# A nanobody against Hfq

The surface this nanobody covers on Hfq, an RNA-binding protein from a Bacillota bacterium, takes in the helix near the start of the chain, the edge of a strand and the loop that follows it.

Target sequence: MNKLTQNLQDRFLDLLRSQNIAVTVYLLNGYQIKGVITGFDSFTIVVSDGTREDLIYKHAISTITPSRFVNFIPTKEKGENAESG

Starting nanobody: QVQLVESGGGLVQAGGSLRLSCAASGRTFRIFIMGWFRQAPGKEREIVGAIVWDGSDTYYADSVRGRVTISRDYAQNTVYLQMNSLKPEDTAVYYCAALGNVIFFGGFRPQHFQYWGQGTQVTVSS

Computed backbone of the complex, before any changes:
């Protein structure tokens, strides 16, 4: 079945982590955590500000906002996607 | 900014079909996901389905699964919602919405979407 939400989350998190982009994590309780995503799995993310790391359960998160615009739609290599299979 | 304009709503008989359109204009490169929501009288706005802007994946709510299809016209920056086998409980205002630079958790909720159309009424008579 369609796993759009999970797939999009993974792509976005991996992009933010790999590009070392600062984020703000908005928790469901209204608390905010700022830093860079250094890792994640199916249930958690790790955010670091350089002096501490916070392990945050995904179910406690409302949204994550990057500090700058990030192009989340992957750019295919030039026309090689026209190859069969 | 991004502007969204829905069209195609109207009155249709139960069992019939209807295609809604959502034309996107402006800074459309900011769009990651286009979604269709609906709000029936006395109910909260709910997700109907969504499509990743590049067309790579789609999502459909259980209440409409198997009866709707979302597709995109890349040349026209237009997303369609094809609805088949319509039922009176599908009667609602249908909204097109776009999501940009935000990761959200807990499913597709209206507050996660940044850009909205004005809505188009779909009425299914028995």
């Amino acid at each position: 079945m369609n796993k759009l939400t999970q797939n999009l989350q993974d792509r976005f998190l991996d992009l933010l982590r790999s590009q070392n982009i600062a984020v703000t994590v908005y928790l469901l309780n209204g608390y905010q955590i700022k830093g860079v995503i250094t890792g994640f799995d199916s249930f958690t993310i790790v955010v670091s500000d350089g002096t501490r790391e916070d392990l945050i359960y995904k179910h406690a998160i409302s949204t994550i906002t990057p500090s700058r615009f990030v192009n989340f739609i992957p750019t295919k290599e030039k026309g090689e996607n026209a190859e069969s299979g | 900014q991004v502007q969204l304009v829905e069209s195609g709503g109207g009155l249709v008989q139960a069992g019939g079909s209807l295609r809604l359109s959502c034309a996107a204009s402006g800074r459309t490169f900011r769009i990651f996901i286009m979604g269709w929501f609906r709000q029936a009288p006395g109910k909260e706005r709910e997700i109907v389905g969504a499509i990743v802007w590049d067309g790579s994946d789609t999502y459909y709510a259980d209440s409409v699964r198997g009866r709707v299809t979302i597709s995109r016209d890349y040349a026209q920056n237009t997303v369609y919602l094809q609805m088949n086998s319509l039922k009176p409980e599908d009667t609602a205002v249908y909204y097109c919405a776009a999501l940009g630079n935000v990761i959200f958790f807990g499913g597709f909720r209206p507050q996660h979407f940044q850009y909205w159309g004005q809505g188009t009424q779909v009425t299914v008579s028995s």

Residues are numbered sequentially along each chain, without an antibody numbering scheme. Nothing here is measured: the structures are predictions, and each outcome comes from comparing modelled interfaces. Every candidate is built on the current lead, the best design so far, and judged against it. CDR1, CDR2 and CDR3 are the nanobody's binding loops.

## CDR3 and CDR2

Q: What happens with proline in place of Asn101 and alanine in place of Val102, both in CDR3?

A: The modelled interface deteriorates, and no reliable pose emerges. Asn101 lies against Hfq's Phe69 and Val70 and hydrogen-bonds to the Val70 backbone, while Val102 rests on Hfq's Thr63. Proline cannot donate a hydrogen bond and alanine has less reach, so either could be responsible.

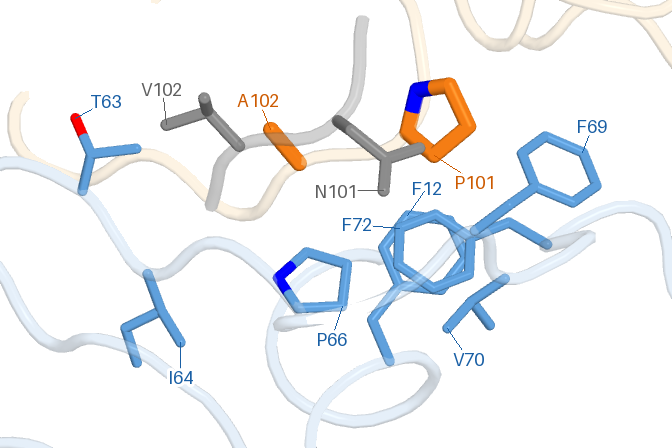
Proline in place of Asn101 and alanine in place of Val102 near Hfq's Thr63, Phe69 and Val70, with old side chains gray, new ones orange and target residues blue. The close-ups each come from a single predicted structure, whose polar contacts are dashed; the text counts only contacts that most of the models share.

Q: What about isoleucine in place of Thr58 and glutamine in place of Tyr59, in CDR2?

A: This candidate underperforms in silico, and its placement is uncertain. Thr58 only grazes the target's Leu4, whereas Tyr59 covers Asn2 and Leu4. Losing that broad ring is the likelier cost.

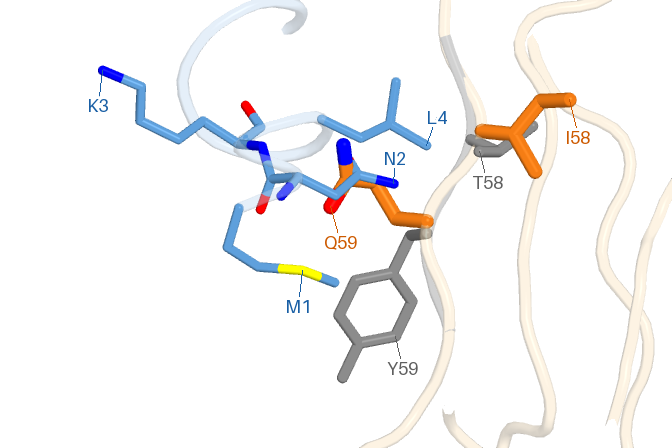
Isoleucine in place of Thr58 and glutamine in place of Tyr59, laid onto the earlier pose near Hfq's Asn2 and Leu4.

Q: How does leucine in place of Asp57 fare with tyrosine in place of Ile103?

A: The pair is predicted to impair binding severely, with no dependable pose. Asp57 touches Hfq's Leu4. Ile103 nestles among Hfq's Gln9, Phe12, Leu13 and Ile64, pairing its backbone with that of Ile64. Tyrosine may be too long and polar for this largely greasy hollow.

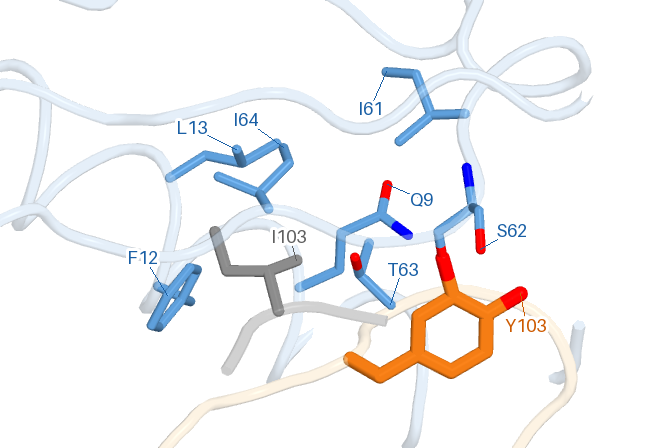
Tyrosine in place of Ile103 near Hfq's Gln9, Phe12, Leu13 and Ile64.

Q: And arginine in place of Val102, together with tyrosine in place of Ile103?

A: These are expected to hurt, and the model cannot settle on a pose. Both the valine on Hfq's Thr63 and the isoleucine in the hollow give way to larger residues. Tyrosine is common to this setback and the previous one, which makes it a suspect.

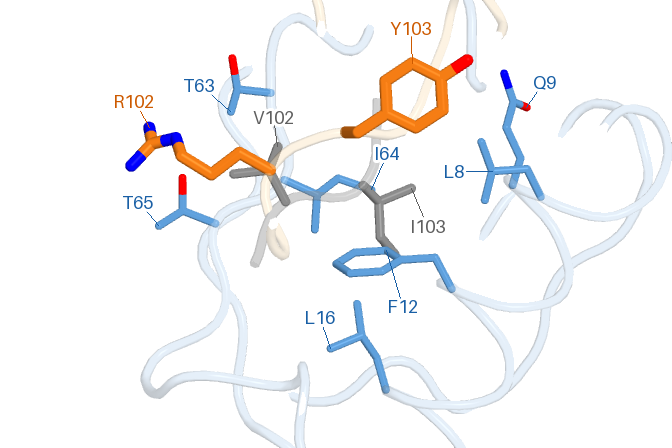
Arginine in place of Val102 and tyrosine in place of Ile103 near Hfq's Phe12, Thr63 and Ile64.

## Around CDR3 position 105

Q: What follows from leucine in place of Ser56, in CDR2, and asparagine in place of Phe105?

A: The modelled interface deteriorates, leaving the pose in doubt. Ser56 has no lasting contact, but Phe105 sits against Hfq's Gln9, Lys58, Ile61 and Ile64 and forms a backbone-to-backbone hydrogen bond with Ser62. A small amide probably cannot cover the same surface.

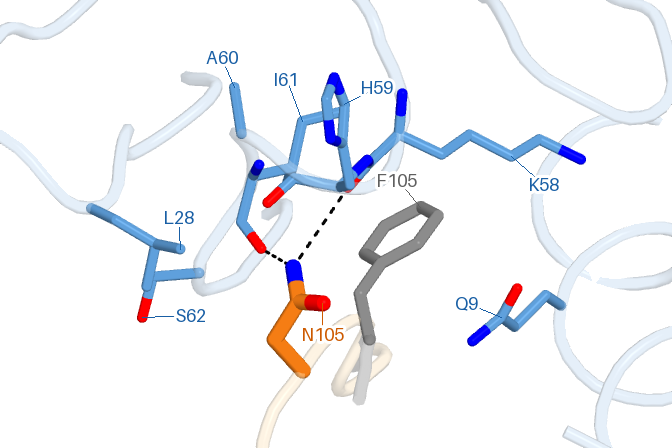
Asparagine in place of Phe105 near Hfq's Gln9, Lys58 and Ile61.

Q: Suppose it is asparagine in place of Ser56 and leucine in place of Phe105?

A: The candidate underperforms badly in silico and has no trustworthy pose. Leucine is hydrophobic but lacks the flat ring that meets Hfq's Ile61 and Ile64, so greasiness alone may not suffice. Asn56 could also contribute.

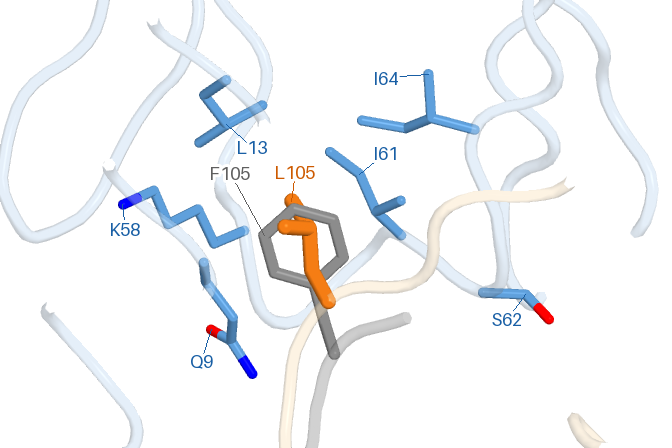
Leucine in place of Phe105 near Hfq's Lys58, Ile61 and Ile64.

Q: What comes of leucine in place of Ile103 and alanine in place of Phe105?

A: They are predicted to impair binding, and the docking becomes uncertain. Both original residues touch Hfq's Gln9 and Ile64. Alanine removes a ring and leucine moves a branch point, plausibly loosening the packing.

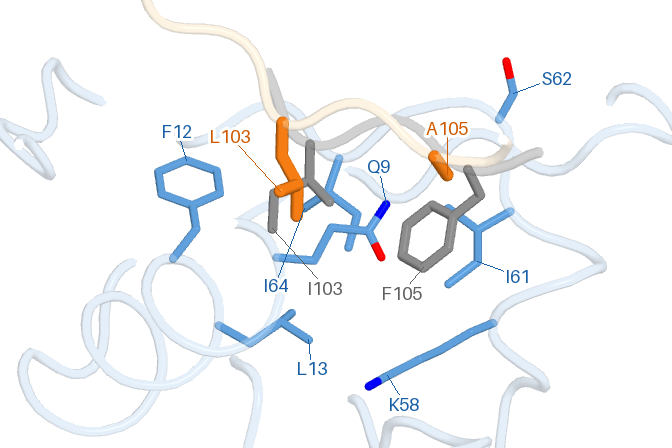
Leucine in place of Ile103 and alanine in place of Phe105 near Hfq's Gln9, Phe12 and Ile64.

Q: How about methionine in place of Phe32, in CDR1, and glutamine in place of Phe105?

A: This is expected to hurt, with no clear pose found. Phe32 leans on Hfq's Phe72 and Ile73, so rings disappear from two separate patches. Polar glutamine seems a poor match for the target isoleucines beside position 105.

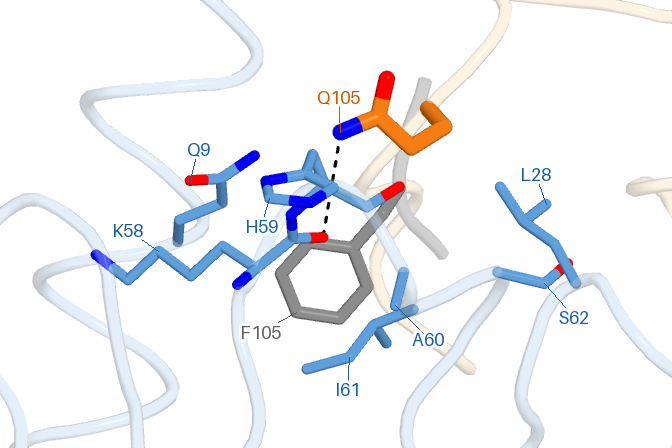
Glutamine in place of Phe105 near Hfq's Gln9, Lys58 and Ile61.

## CDR1 and its partner loops

Q: What is the effect of threonine in place of Phe32 and glutamate in place of Asp57?

A: The modelled interface improves, and this candidate becomes the current lead. Thr32 keeps the contact with Hfq's Ile73 and trades Phe72 for Phe12, while Glu57 touches Leu4 as aspartate does. A smaller residue at 32 may let CDR1 settle nearer the helix, though glutamate's extra reach could matter too.

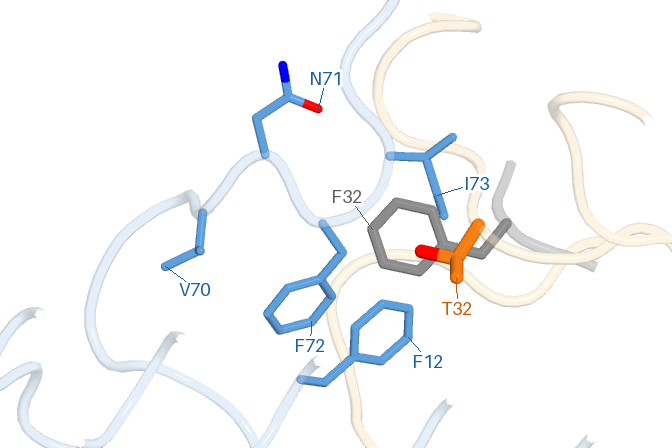
Threonine in place of Phe32 near Hfq's Phe12, Phe72 and Ile73.

Q: What happens with isoleucine in place of Phe29 and tyrosine in place of Glu57?

A: The modelled interface deteriorates sharply, and no convincing pose remains. Phe29 meets Hfq's Phe69, an aromatic pairing that isoleucine cannot reproduce. Tyrosine also removes a charge and adds bulk beside Hfq's Leu4. Either might explain it.

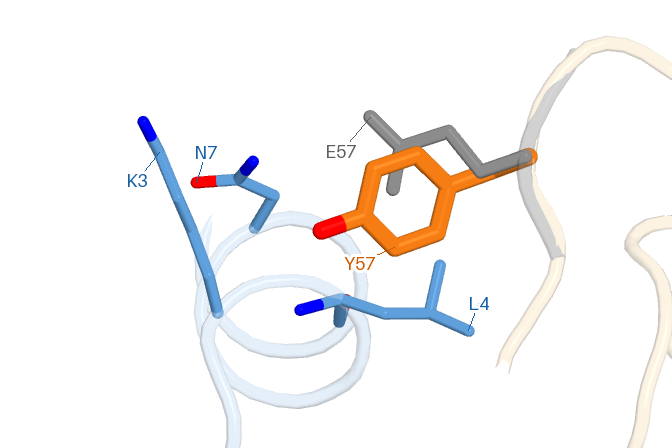
Tyrosine in place of Glu57, laid onto the earlier pose near Hfq's Lys3, Leu4 and Asn7.

Q: And aspartate in place of Ile31, with tryptophan in place of Phe105?

A: Binding is predicted to suffer greatly, and the pose is unresolved. Ile31 has no consistent target contact. Tryptophan keeps an aromatic face at 105 but may be too wide for the space by Hfq's Lys58 and Ile61. An effect of the new charge cannot be excluded.

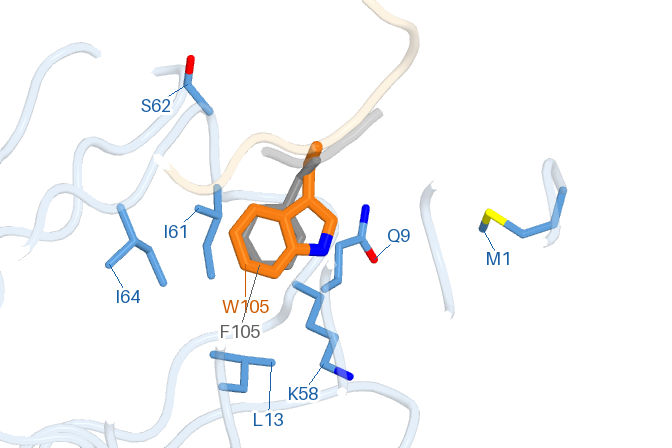
Tryptophan in place of Phe105 near Hfq's Gln9, Lys58, Ile61 and Ile64.

Q: How does leucine in place of Ile33 fare with arginine in place of Val102?

A: This candidate strongly outperforms the current lead in silico and succeeds it. Position 33 moves from Hfq's Leu8 to Leu4. Val102 by now only brushes the target, whereas Arg102 lies against Hfq's Thr63. Elsewhere, the nanobody's Asp54 gains a salt bridge to Arg11, its Glu57 a hydrogen bond to Asn7, and its Tyr59 contact with Leu4.

These gains suggest that CDR2 seats better on the helix, though neither replacement can be credited alone. Arginine is evidently acceptable here, which deepens the suspicion of Tyr103 in their earlier pairing.

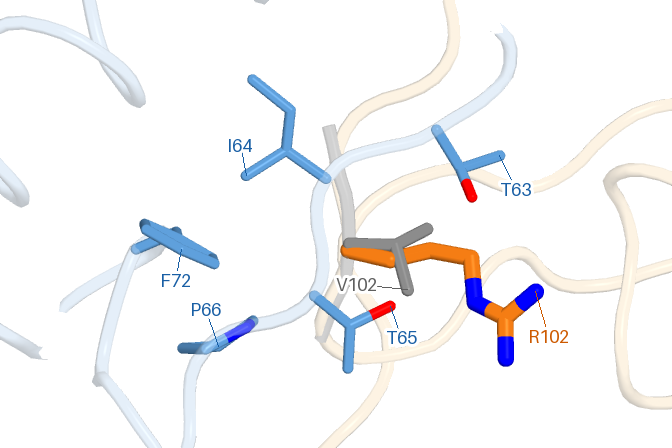
Arginine in place of Val102 near Hfq's Thr63, Ile64 and Thr65.

## Along the helix and strand

Q: What results from alanine in place of Leu33 and threonine in place of Phe108, in CDR3?

A: The pair is expected to hurt considerably. Leu33 and Phe108 both cover Hfq's Leu4, and Phe108 also covers Thr5. Ala33 holds no stable contact, Thr108 hydrogen-bonds to Hfq's Ser62, and the nanobody shifts. Arg102 gains a hydrogen bond to Hfq's Thr65, but the links to Arg11 and Asn7 vanish. New bonds to the strand apparently cannot offset a weaker hold on the helix.

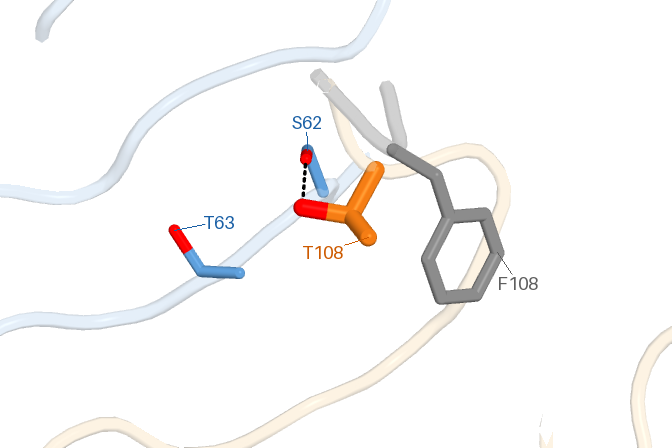
Threonine in place of Phe108 near Hfq's Ser62 and Thr63, with the old binder laid onto the new pose.

Q: What about serine in place of Arg30 and leucine in place of Phe105?

A: The modelled interface deteriorates markedly. Arg30 rests on Hfq's Phe69, which serine scarcely reaches. Leu105 retains the backbone bond to Hfq's Ser62 and most of the ring's neighbours, but loses Ile64. The nanobody's Phe104 also loses its backbone hydrogen bond to Gln9, and its Val52 leaves Leu4. Shorter side chains seem to slacken the fit beyond their own sites.

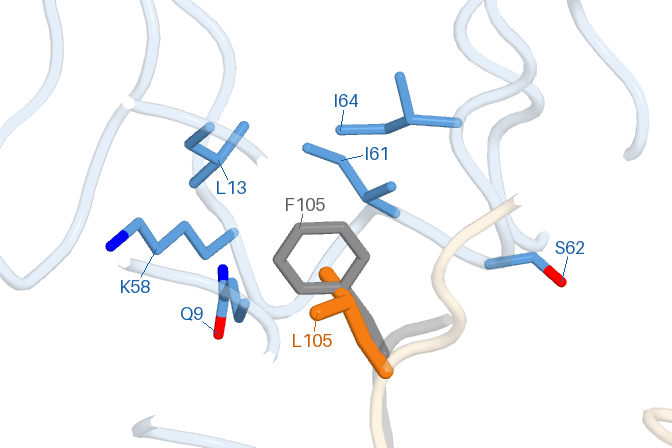
Leucine in place of Phe105 near Hfq's Gln9, Ile61, Ser62 and Ile64.

Q: Suppose the replacements are aspartate in place of Tyr59 and proline in place of Arg102?

A: The candidate underperforms heavily in silico. Asp59 stays on Hfq's Leu4 but exchanges Asn2 for Met1, hydrogen-bonding to its backbone. Pro102 faces Hfq's Leu8, Phe12 and Phe72 instead of Thr63. The nanobody's Asn101 gives up Phe69 and its bond to Val70, bonding to the Ile64 backbone instead. Proline's rigidity may be redirecting CDR3, although the lost tyrosine could share the blame.

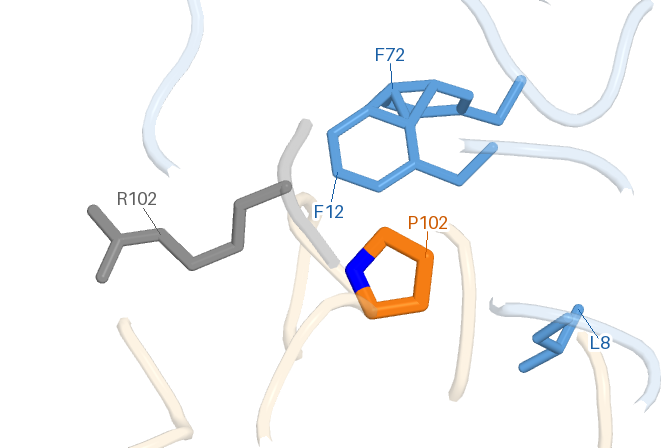
Proline in place of Arg102 near Hfq's Leu8, Phe12 and Phe72, with the old binder laid onto the new pose.

Q: What follows from isoleucine in place of Thr58 and leucine in place of His112, in CDR3?

A: The modelled interface is essentially unchanged, so the current lead stays. Ile58, like threonine, only skims Hfq's Leu4. His112 sits on Hfq's Thr63, which leucine hardly meets, while the nanobody's Arg109 gains a hydrogen bond to Ser62. Those changes may cancel. The tolerance of Ile58 points to Gln59 as the trouble in their earlier pairing.

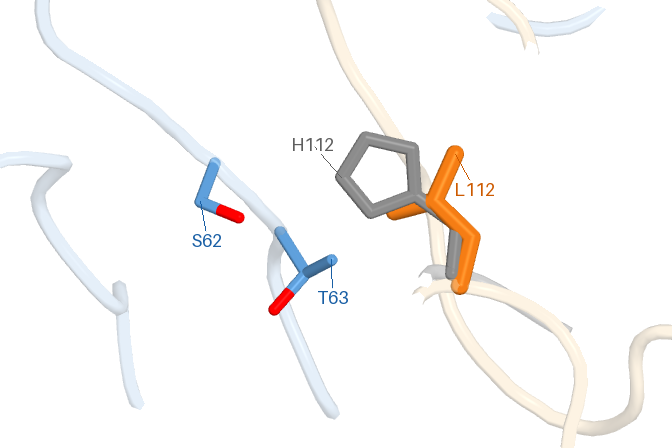
Leucine in place of His112 near Hfq's Ser62 and Thr63.

Q: And leucine in place of both Ile103 and Phe105?

A: This is predicted to impair binding drastically, with no credible pose. In the current lead, Ile103 also reaches Hfq's Leu16, and it shares Gln9 and Ile64 with Phe105. Both sites remain hydrophobic, so the result suggests that shape matters.

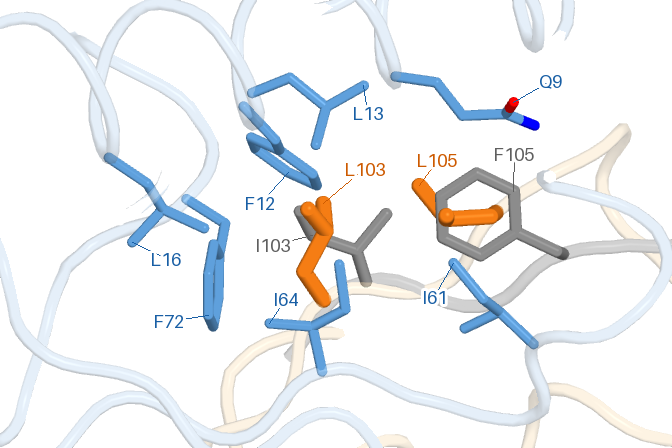
Leucine in place of Ile103 and Phe105 near Hfq's Phe12, Leu13, Ile61 and Ile64.

Q: What comes of leucine in place of Val52, in CDR2, and phenylalanine in place of His112?

A: They are expected to help, and the candidate becomes the current lead. Leu52 keeps valine's contacts with Hfq's Leu4 and Leu8 and extends to Asn7 and Phe72. Phe112 rests on Hfq's Thr63 as histidine does. The nanobody's Glu57 loses its bond to Asn7, and its Asn101 leaves Phe72. Fuller packing between helix and loop may outweigh those losses, but the phenylalanine could contribute too.

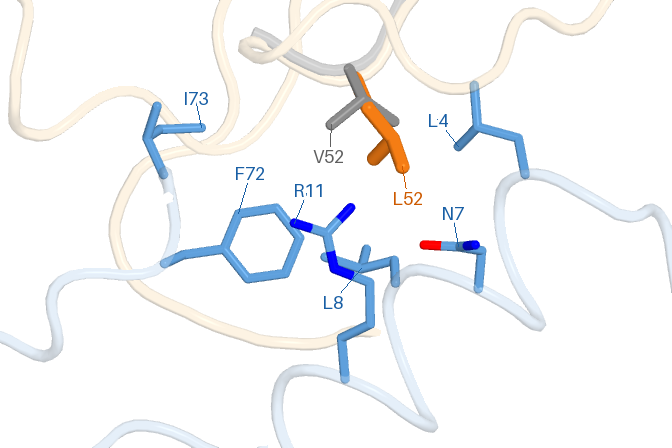
Leucine in place of Val52 near Hfq's Leu4, Asn7, Leu8 and Phe72.

Q: How does phenylalanine in place of Ala50 fare with glutamine in place of Ile103?

A: The modelled interface deteriorates steeply, and the nanobody cannot be placed reliably. Ala50 lies at the fringe of Hfq's Leu4, where a ring might crowd its neighbours. Glutamine brings an amide to the site lined by Hfq's Leu8, Phe12, Leu13 and Ile64, probably a poor home for it.

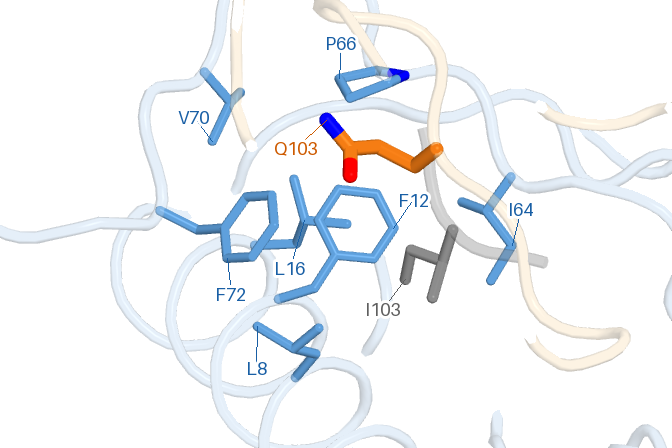
Glutamine in place of Ile103 near Hfq's Leu8, Phe12, Leu16 and Ile64.

## The whole interface

The best design overall carries Thr32, Leu33, Leu52, Glu57, Arg102 and Phe112. It far outperforms the starting nanobody in silico, and its interface is predicted with confidence.

Final nanobody: QVQLVESGGGLVQAGGSLRLSCAASGRTFRITLMGWFRQAPGKEREIVGAILWDGSETYYADSVRGRVTISRDYAQNTVYLQMNSLKPEDTAVYYCAALGNRIFFGGFRPQFFQYWGQGTQVTVSS

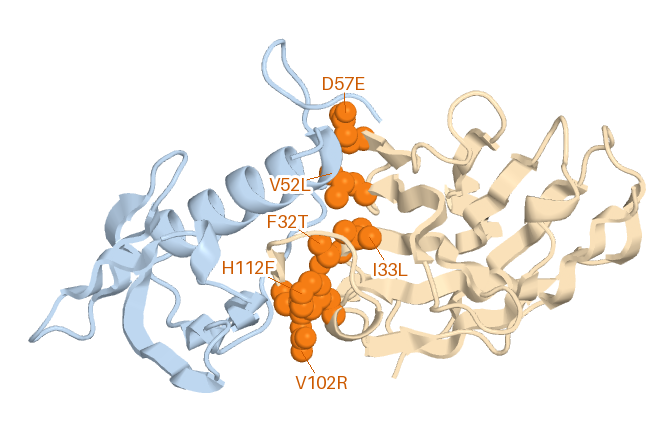
The final complex, with Hfq pale blue, the nanobody pale orange and side chains that differ from the start as orange spheres.

## What Hfq wants from a binder

The predictions favor a CDR3 that pairs its backbone with Hfq's Ser62 and Ile64, sets Ile103 between helix and strand, and lays Phe105 against Lys58, Ile61 and Ile64. Every candidate altering either residue underperforms, although none changes one in isolation.

On the helix, they favor hydrophobic cover for Hfq's Leu4 and Leu8 from the nanobody's Leu52, Tyr59, Phe104 and Phe108, with acidic Asp54 and polar Ser56 meeting Hfq's Arg11. On the target's loop, they favor Phe29 and Arg30 against Phe69, a small Thr32 beside Phe72, and Asn101 donating a hydrogen bond to the Val70 backbone. A ring at nanobody position 112 suits Hfq's Thr63. Leu33 and Arg102 arrive with the largest predicted gain, yet neither keeps a firm contact in the final model, so their role may be indirect.

The modelled results argue against proline at nanobody positions 101 and 102, polar or reshaped side chains at 103 and 105, and stripping away the residues that cover Hfq's Leu4. Extra hydrogen bonds do not appear to repay the loss of that packing.